The target is the divalent-cation tolerance protein CutA from Actinomycetota.

Target sequence: MRDMERQVVEMQITCGSEAEATTIADALVERRLAACVQALPIRSTYRWQGAIERDDELLLLVKTVAARIDDVCATVHELHSYDVPALTVVEVAGGSDDYLDWVRTETS

Starting minibinder sequence: DERRRRLVERFRLIDEHVAKTPEERELGEFIAEVLERWAAEELTAEEAMALVRREADRRGMSDDLLAKDAFKGFEKFERGGR

Backbone model:
């Protein structure tokens, strides 16, 4: 019973700058903590200390496996400027078998 | 301040990864020195941001990735951002 460790996940990480996003994405792939990292420009709206804030940010979509989540979080903490970066995990319910197998191979 | 020290250390790692040209390395070094003074509480975030902006502008590098990263970091710190 190890399909939980091999569960493909998409981790979603918000970065404040292009330099930050690039450095984190490259580190994750180089360290084999992610098979693929996609970056999207986003516009964020959120409440902080009683005020509504708006920011232009970068969203990283990190294709990895559950076994790597803690190591991804540690790498993000090392390189991220925010005290509490937005970092969430979404389980991949399905996909093409070859692609999911590739993700598992590149994160082992 | 441990939070400020972490931000300086993280900036140096990003600088090492991102700066490719001699001009980018020189600006990155200048920014790192400003961050050290800020971490030592010799500069406010507002003063640090002004120094970085002026130097980036003087070099014609207002769009530099490291300068933009520094601006974002100081703005977030001033506002108590996440």
């Amino acid at each position: 019973m190890r399909d939980m460790e091999r569960q493909v996940v998409e981790m979603q990480i918000t970065c404040g700058s292009e330099a930050e996003a690039t450095t984190i994405a490259d580190a994750l792939v180089e360290r084999r903590l992610a098979a693929c990292v996609q970056a999207l420009p986003i516009r964020s709206t959120y409440r902080w200390q009683g005020a509504i804030e708006r920011d232009d940010e970068l969203l990283l979509l990190v294709k990895t496996v559950a076994a790597r989540i803690d190591d991804v979080c540690a790498t993000v903490h090392e390189l991220h400027s925010y005290d509490v970066p937005a970092l969430t995990v979404v389980e991949v319910a399905g996909g093409s078998d070859d692609y999911l197998d590739w993700v598992r191979t590149e994160t082992s | 301040d441990e939070r400020r020290r972490r931000l300086v250390e993280r900036f140096r790692l990003i600088d090492e990864h991102v700066a490719k040209t001699p001009e980018e390395r020189e600006l990155g070094e200048f920014i790192a020195e400003v961050l050290e003074r800020w971490a030592a509480e010799e500069l406010t975030a507002e003063e640090a941001m002004a120094l970085v902006r002026r130097e980036a502008d003087r070099r014609g590098m207002s769009d530099d990735l490291l300068a933009k990263d520094a601006f974002k970091g100081f703005e977030k710190f001033e506002r108590g951002g996440r």

All structures and binding effects described here come from computation, not from measurement.

The first mutant swaps R to N at position 10, in the binder's first helix, and predicted affinity is lower. R10 forms a salt bridge with target E20, hydrogen bonds to the backbone of target L79, and lies against target L79 and S81. With N10, the binder cannot be placed reliably. The short, neutral amide probably lacks the reach and charge to tie these parts of the target together.

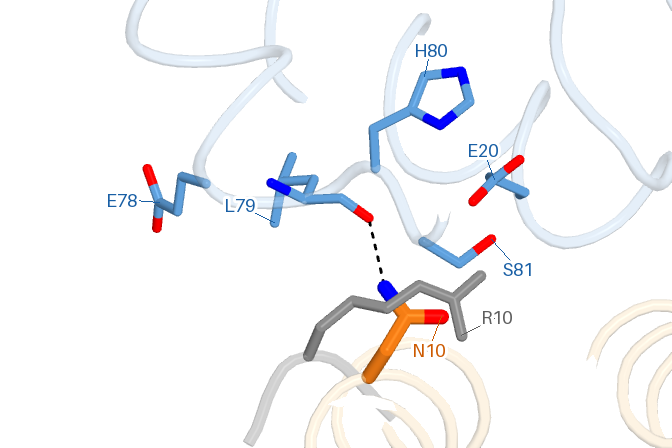
R to N at position 10 near target E20, L79 and S81, with the old side chain in gray, the new one in orange and target residues in blue. The close-ups each come from a single predicted structure, whose polar contacts are dashed; the text counts only contacts that most of the models share.

Swapping I to K at position 14, one turn along the helix, lowers predicted affinity. K14 keeps the isoleucine's contacts with target A19 and T23 and adds a salt bridge to target E20. However, binder R10 loses its own bridge to E20 and shifts toward target H77 and E78, while binder L7 leaves target S81. The lysine appears to compete for a partner that is already engaged.

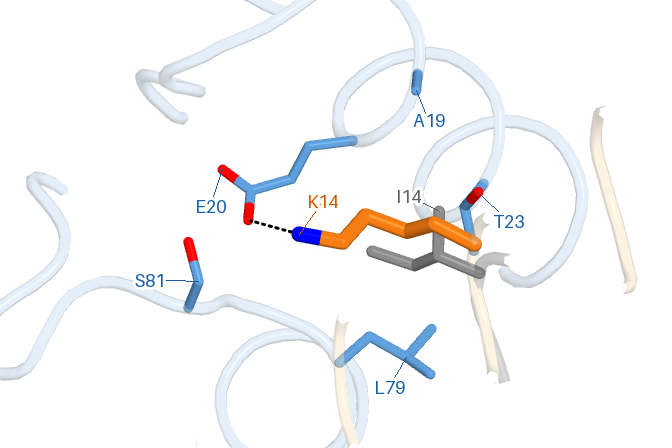
I to K at position 14, beside target A19, E20 and T23.

The next mutant combines R to Y at position 10 with V to Q at position 18. Predicted affinity is much lower, and no dependable binding arrangement emerges. Tyrosine cannot replace the salt bridge to target E20, and glutamine puts a polar group where valine rests on target A19. This mutant alone cannot separate the two effects.

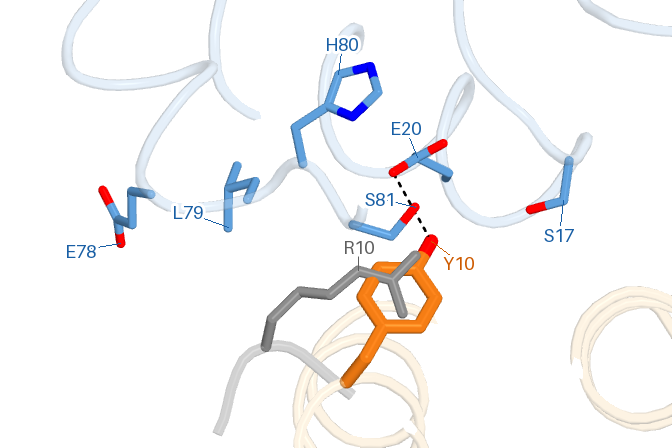
R to Y at position 10, with target E20, L79 and S81.

With R to L at position 82, the binder's last residue, predicted affinity is about the same. R82 lies against target Y46, W48 and Y82, pairs with target E57, and makes a backbone hydrogen bond with target D83. L82 keeps only the contact with Y46. The arginine's interactions seem to be worth little, perhaps because a chain end is mobile. The starting design remains the best design so far.

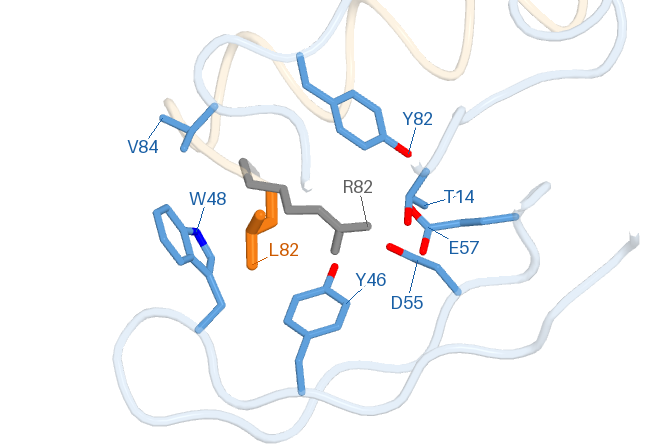
R to L at position 82, near target Y46, W48, E57 and Y82.

A swap of V to L at position 18, in the first helix, gives higher predicted affinity. Valine touches only target A19, whereas leucine also reaches target T22, although binder K72 loses its packing against target G16. The longer nonpolar side chain probably covers this part of the target helix better. L18 is carried forward.

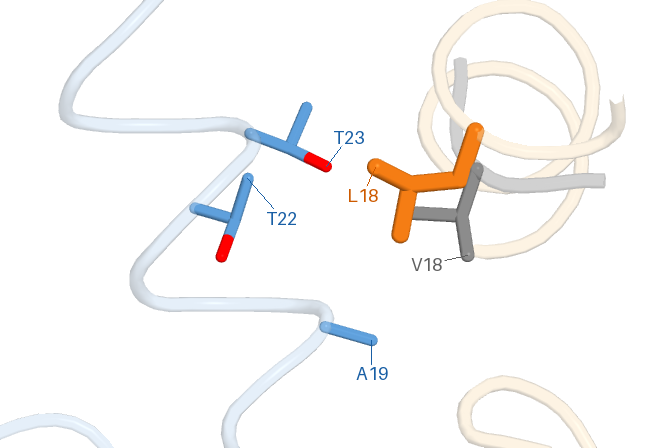
V to L at position 18, beside target A19, T22 and T23.

When L goes to T at position 65, in the binder's fourth helix, predicted affinity is lower than for the best design so far. L65 rests on target E18, while T65 touches target A19 instead, and binder K72 trades a backbone hydrogen bond to target G16 for simple packing. Leucine likely covers the hydrocarbon stem of E18 in a way that a small, polar residue cannot.

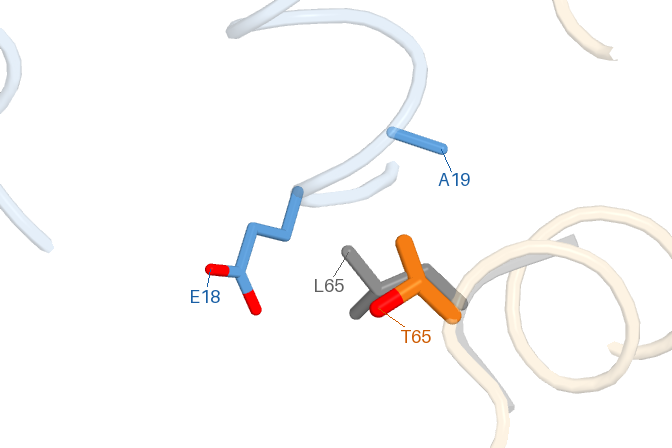
L to T at position 65, next to target E18 and A19.

Predicted affinity is higher after a swap of R to H at position 6, in the first helix. R6 bonds to the backbone of target H77, H80 and S81 and forms a salt bridge with target D83. H6 keeps only the bond to H80. Binder R10 now also lies against H80, L18 loses target T22, and K72 again packs on target G16 instead of bonding to it. These contacts do not readily explain the gain, though a compact ring may cost less to hold still than a flexible arginine. H6 joins L18 in the best design so far.

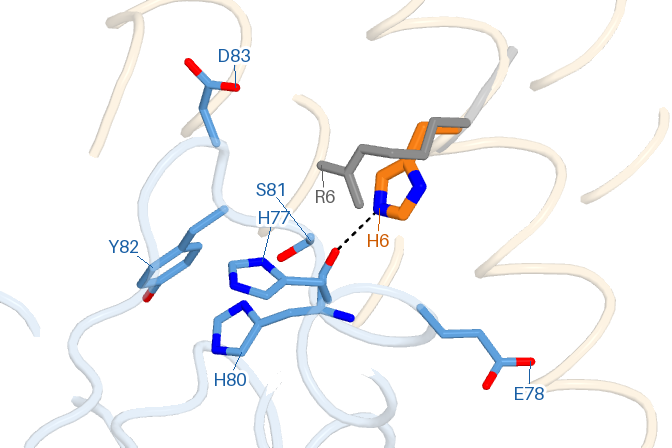
R to H at position 6, near target H77, H80, S81 and D83.

Two swaps in the fourth helix, D to M at position 69 and K to M at position 76, together give far lower predicted affinity. D69 hydrogen bonds to target S17, despite sitting near the like charge of target E20. K76 bonds to target Y46, forms a salt bridge with target D55 and lies on target Y82. The mutant has no trustworthy modelled placement. Methionine can replace none of the polar bonds, which may explain the loss, but neither swap can be singled out.

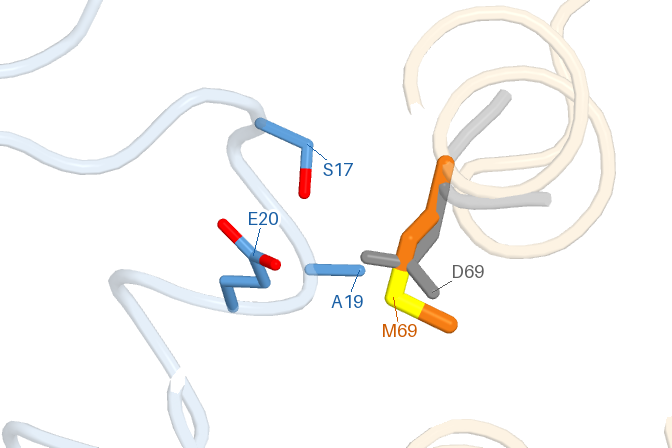
D to M at position 69, near target S17, A19 and E20.

Pairing G to D at position 80 with R to I at position 82 yields higher predicted affinity. G80, in the fourth helix, only grazes target W48, whereas D80 lies against it and hydrogen bonds to it. I82 has no lasting target contact, giving up those of arginine with target Y46, W48 and E57. Binder K76 moves its hydrogen bond from target Y46 to Y82, and binder K72 regains its bond to target G16. A carboxylate is a plausible partner for the tryptophan's ring NH, but neither swap is tested alone. Both are carried forward.

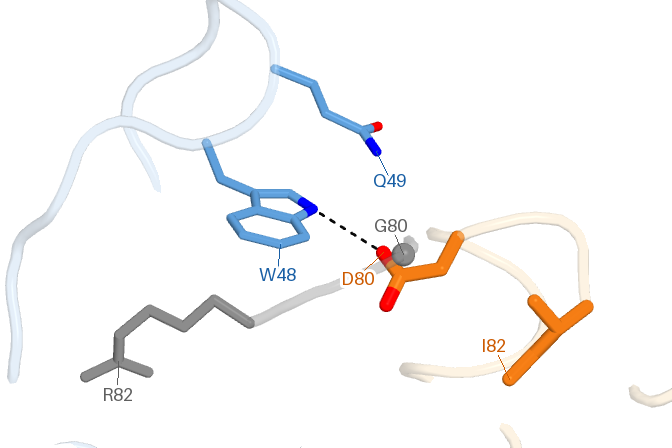
G to D at position 80 and R to I at position 82 near target W48 and Q49, with the old binder superimposed on the new pose.

For D to F at position 15, in the first helix, predicted affinity is lower. Neither side chain holds a contact with the target. Elsewhere, binder R3 loses its bond to the backbone of target S81, and binder K76 loses its links to target E57 and Y82. The effect is presumably indirect, since the aromatic ring finds no target surface to cover.

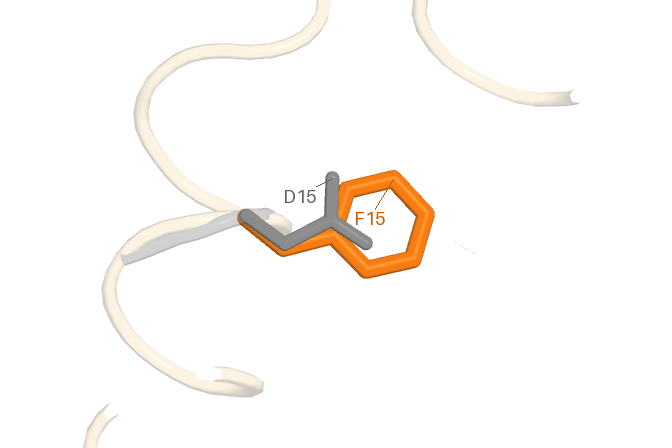
D to F at position 15, with no target residue close enough to be drawn.

Changing L to P at position 65 results in lower predicted affinity. The contact with target E18 disappears, and proline merely brushes target A19. The bonds from binder K72 to target G16 and from binder K76 to target E57 and Y82 also give way to other contacts. As with threonine, the shorter side chain leaves E18, which suggests that leucine's reach matters.

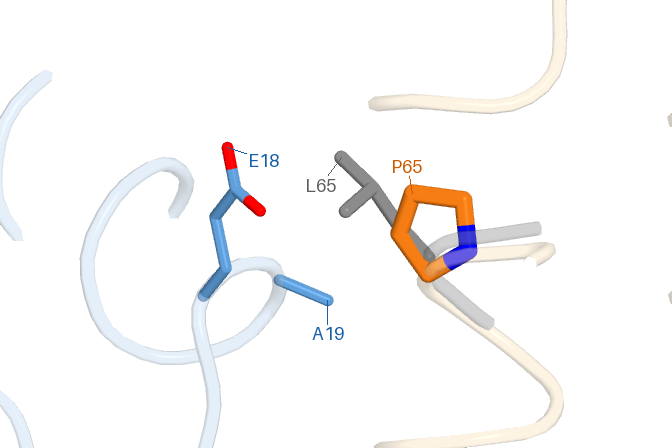
L to P at position 65, next to target E18 and A19.

The mutant with S to A at position 62, in a binder loop, has lower predicted affinity. Neither residue engages the target, and binder K76 and R79 actually gain contacts with target Y46 and E53, respectively. The interface does not account for the drop. The serine hydroxyl may help shape the binder's own loop.

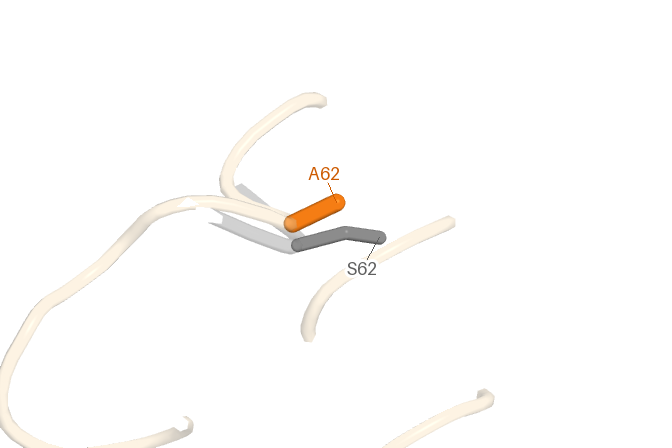
S to A at position 62, with no target residue near enough to show.

Predicted affinity is lower with L to A at position 7, in the first helix. L7 sits against target S81, which alanine fails to reach. Binder R3 also loses its backbone bond to S81, and binder K76 exchanges target E57 and Y82 bonds for one to Y46. The leucine's bulk probably helps seat the start of the helix on this target loop.

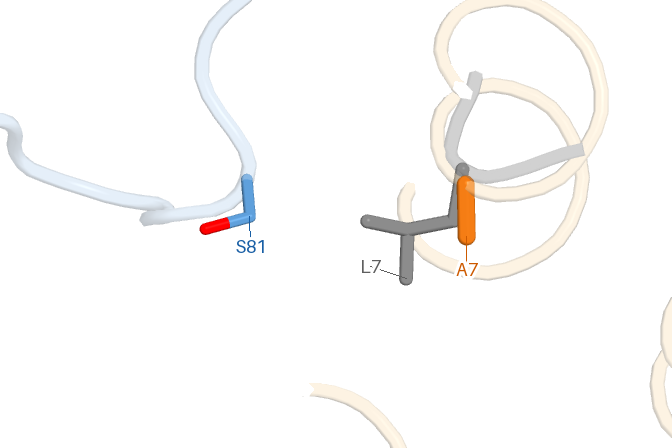
L to A at position 7, beside target S81.

A conservative swap, M to L at position 61, leaves predicted affinity lower. This loop position makes no persistent target contact with either residue. Binder K72 loses its bond to target G16, and K76 shifts from target E57 and Y82 toward Y46. Altered packing within the binder could be responsible, but the contacts give no direct explanation.

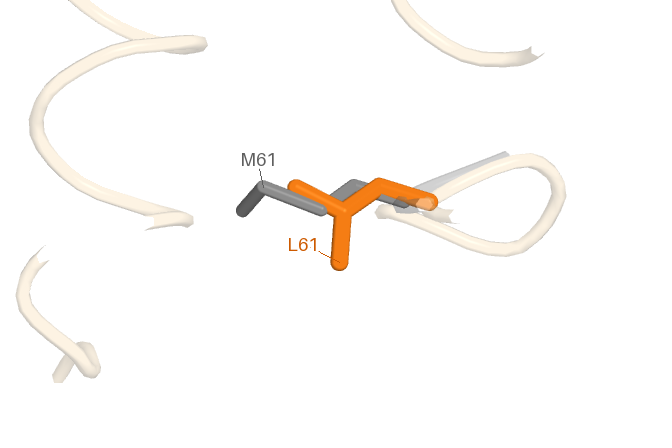
M to L at position 61, with no target residue in drawing range.

On its own, R to Y at position 10 makes predicted affinity much lower. The salt bridge to target E20 and the backbone bond to target L79 give way to a complex that cannot be modelled with confidence. This swap is therefore damaging even without Q18. Together with the asparagine result, it points to a need for arginine's length and positive charge.

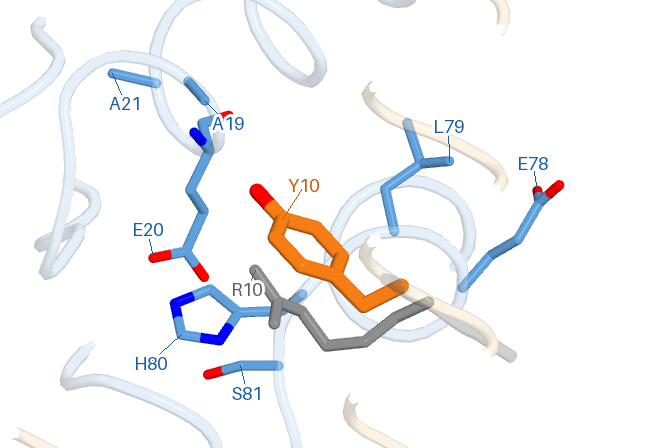
R to Y at position 10, among target E20, L79, H80 and S81.

Replacing D with H at position 64, in the loop before the fourth helix, brings lower predicted affinity. Neither residue holds on to the target. Binder K76 again trades its bonds to target E57 and Y82 for one to Y46, while binder D69 and R79 pick up contacts. The cause is unclear, though aspartate often stabilizes the start of a helix.

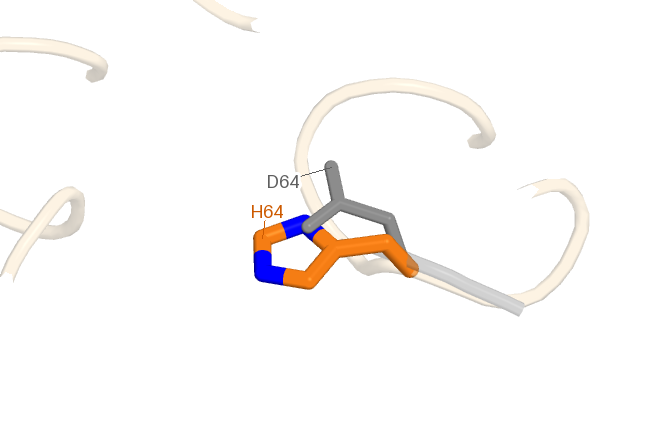
D to H at position 64, with no target residue close enough to appear.

With both L to I at position 43 and L to P at position 65, predicted affinity is lower. Position 43 lies in a binder loop and engages the target with neither residue. P65 again abandons target E18 and only skims A19. The contact changes match those of the proline swap alone, which could be enough to explain the result.

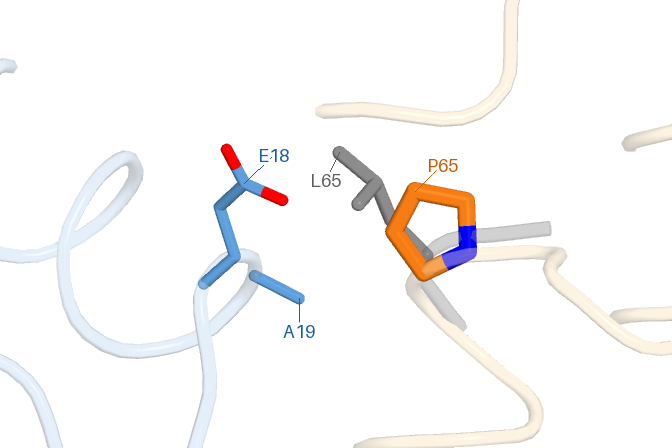
L to P at position 65 in the double mutant, beside target E18 and A19.

The swap of I to G at position 14 gives far lower predicted affinity. I14 lies across target A19, E20 and T23, and without it the binder's placement becomes uncertain. Glycine removes that packing and may also loosen the helix. Since lysine fares poorly too, the site appears to prefer a substantial, uncharged side chain.

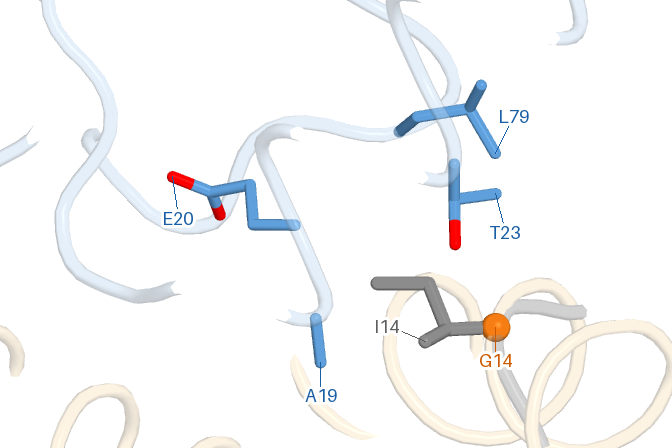
I to G at position 14 near target A19, E20 and T23, with the mutant superimposed on the earlier design's pose.

Predicted affinity is much lower for L to N at position 13, in the first helix. L13 rests on target E78 and L79, but N13 makes only glancing contact with them. Binder K72 and K76 also lose bonds, and a new salt bridge from binder R79 to target D55 does not compensate. A polar amide is probably a poor cover for this greasy patch.

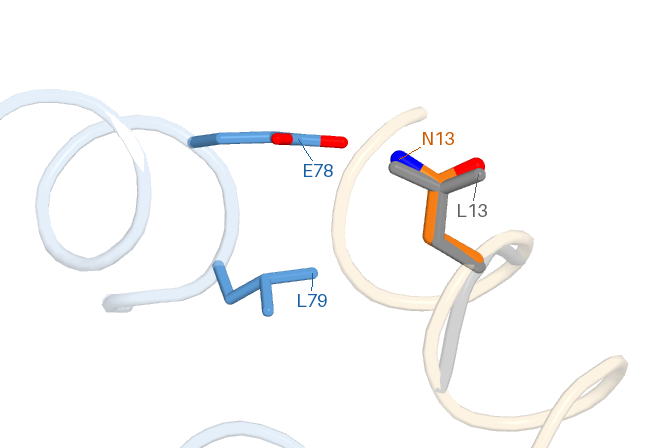
L to N at position 13, next to target E78 and L79.

The best design overall carries H6, L18, D80 and I82. Its predicted affinity is much higher than that of the starting design, and its interface is modelled with confidence.

Final sequence: DERRRHLVERFRLIDEHLAKTPEERELGEFIAEVLERWAAEELTAEEAMALVRREADRRGMSDDLLAKDAFKGFEKFERDGI

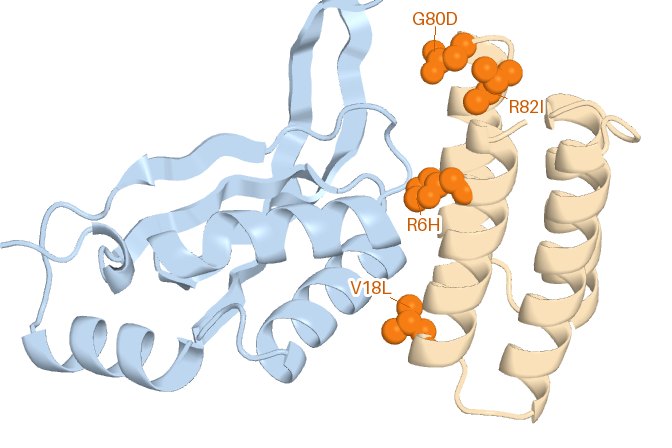
The final complex, with the target in pale blue, the binder in pale orange and side chains that differ from the start as orange spheres.

The predictions favor a first helix that holds R10 between target E20 and L79, surrounded by nonpolar side chains: L7 on target S81, L13 on target E78 and L79, I14 on target A19, E20 and T23, and L18 on target A19. At position 6, beside target H80, they prefer histidine to arginine.

On the fourth helix, they favor leucine at position 65 against target E18. They also favor keeping the polar pair D69, at target S17, and K76, at target D55, E57 and Y82, although these are only tested together. D80 on target W48 is likewise supported only in combination with I82, and position 82 does not appear to need arginine.

The swaps to avoid, on these predictions, are those that replace R10, shrink the nonpolar contacts or make them polar, or add a rival positive charge near target E20. Positions 15, 61, 62 and 64 also call for caution, since each swap there lowers predicted affinity despite making no steady contact with the target.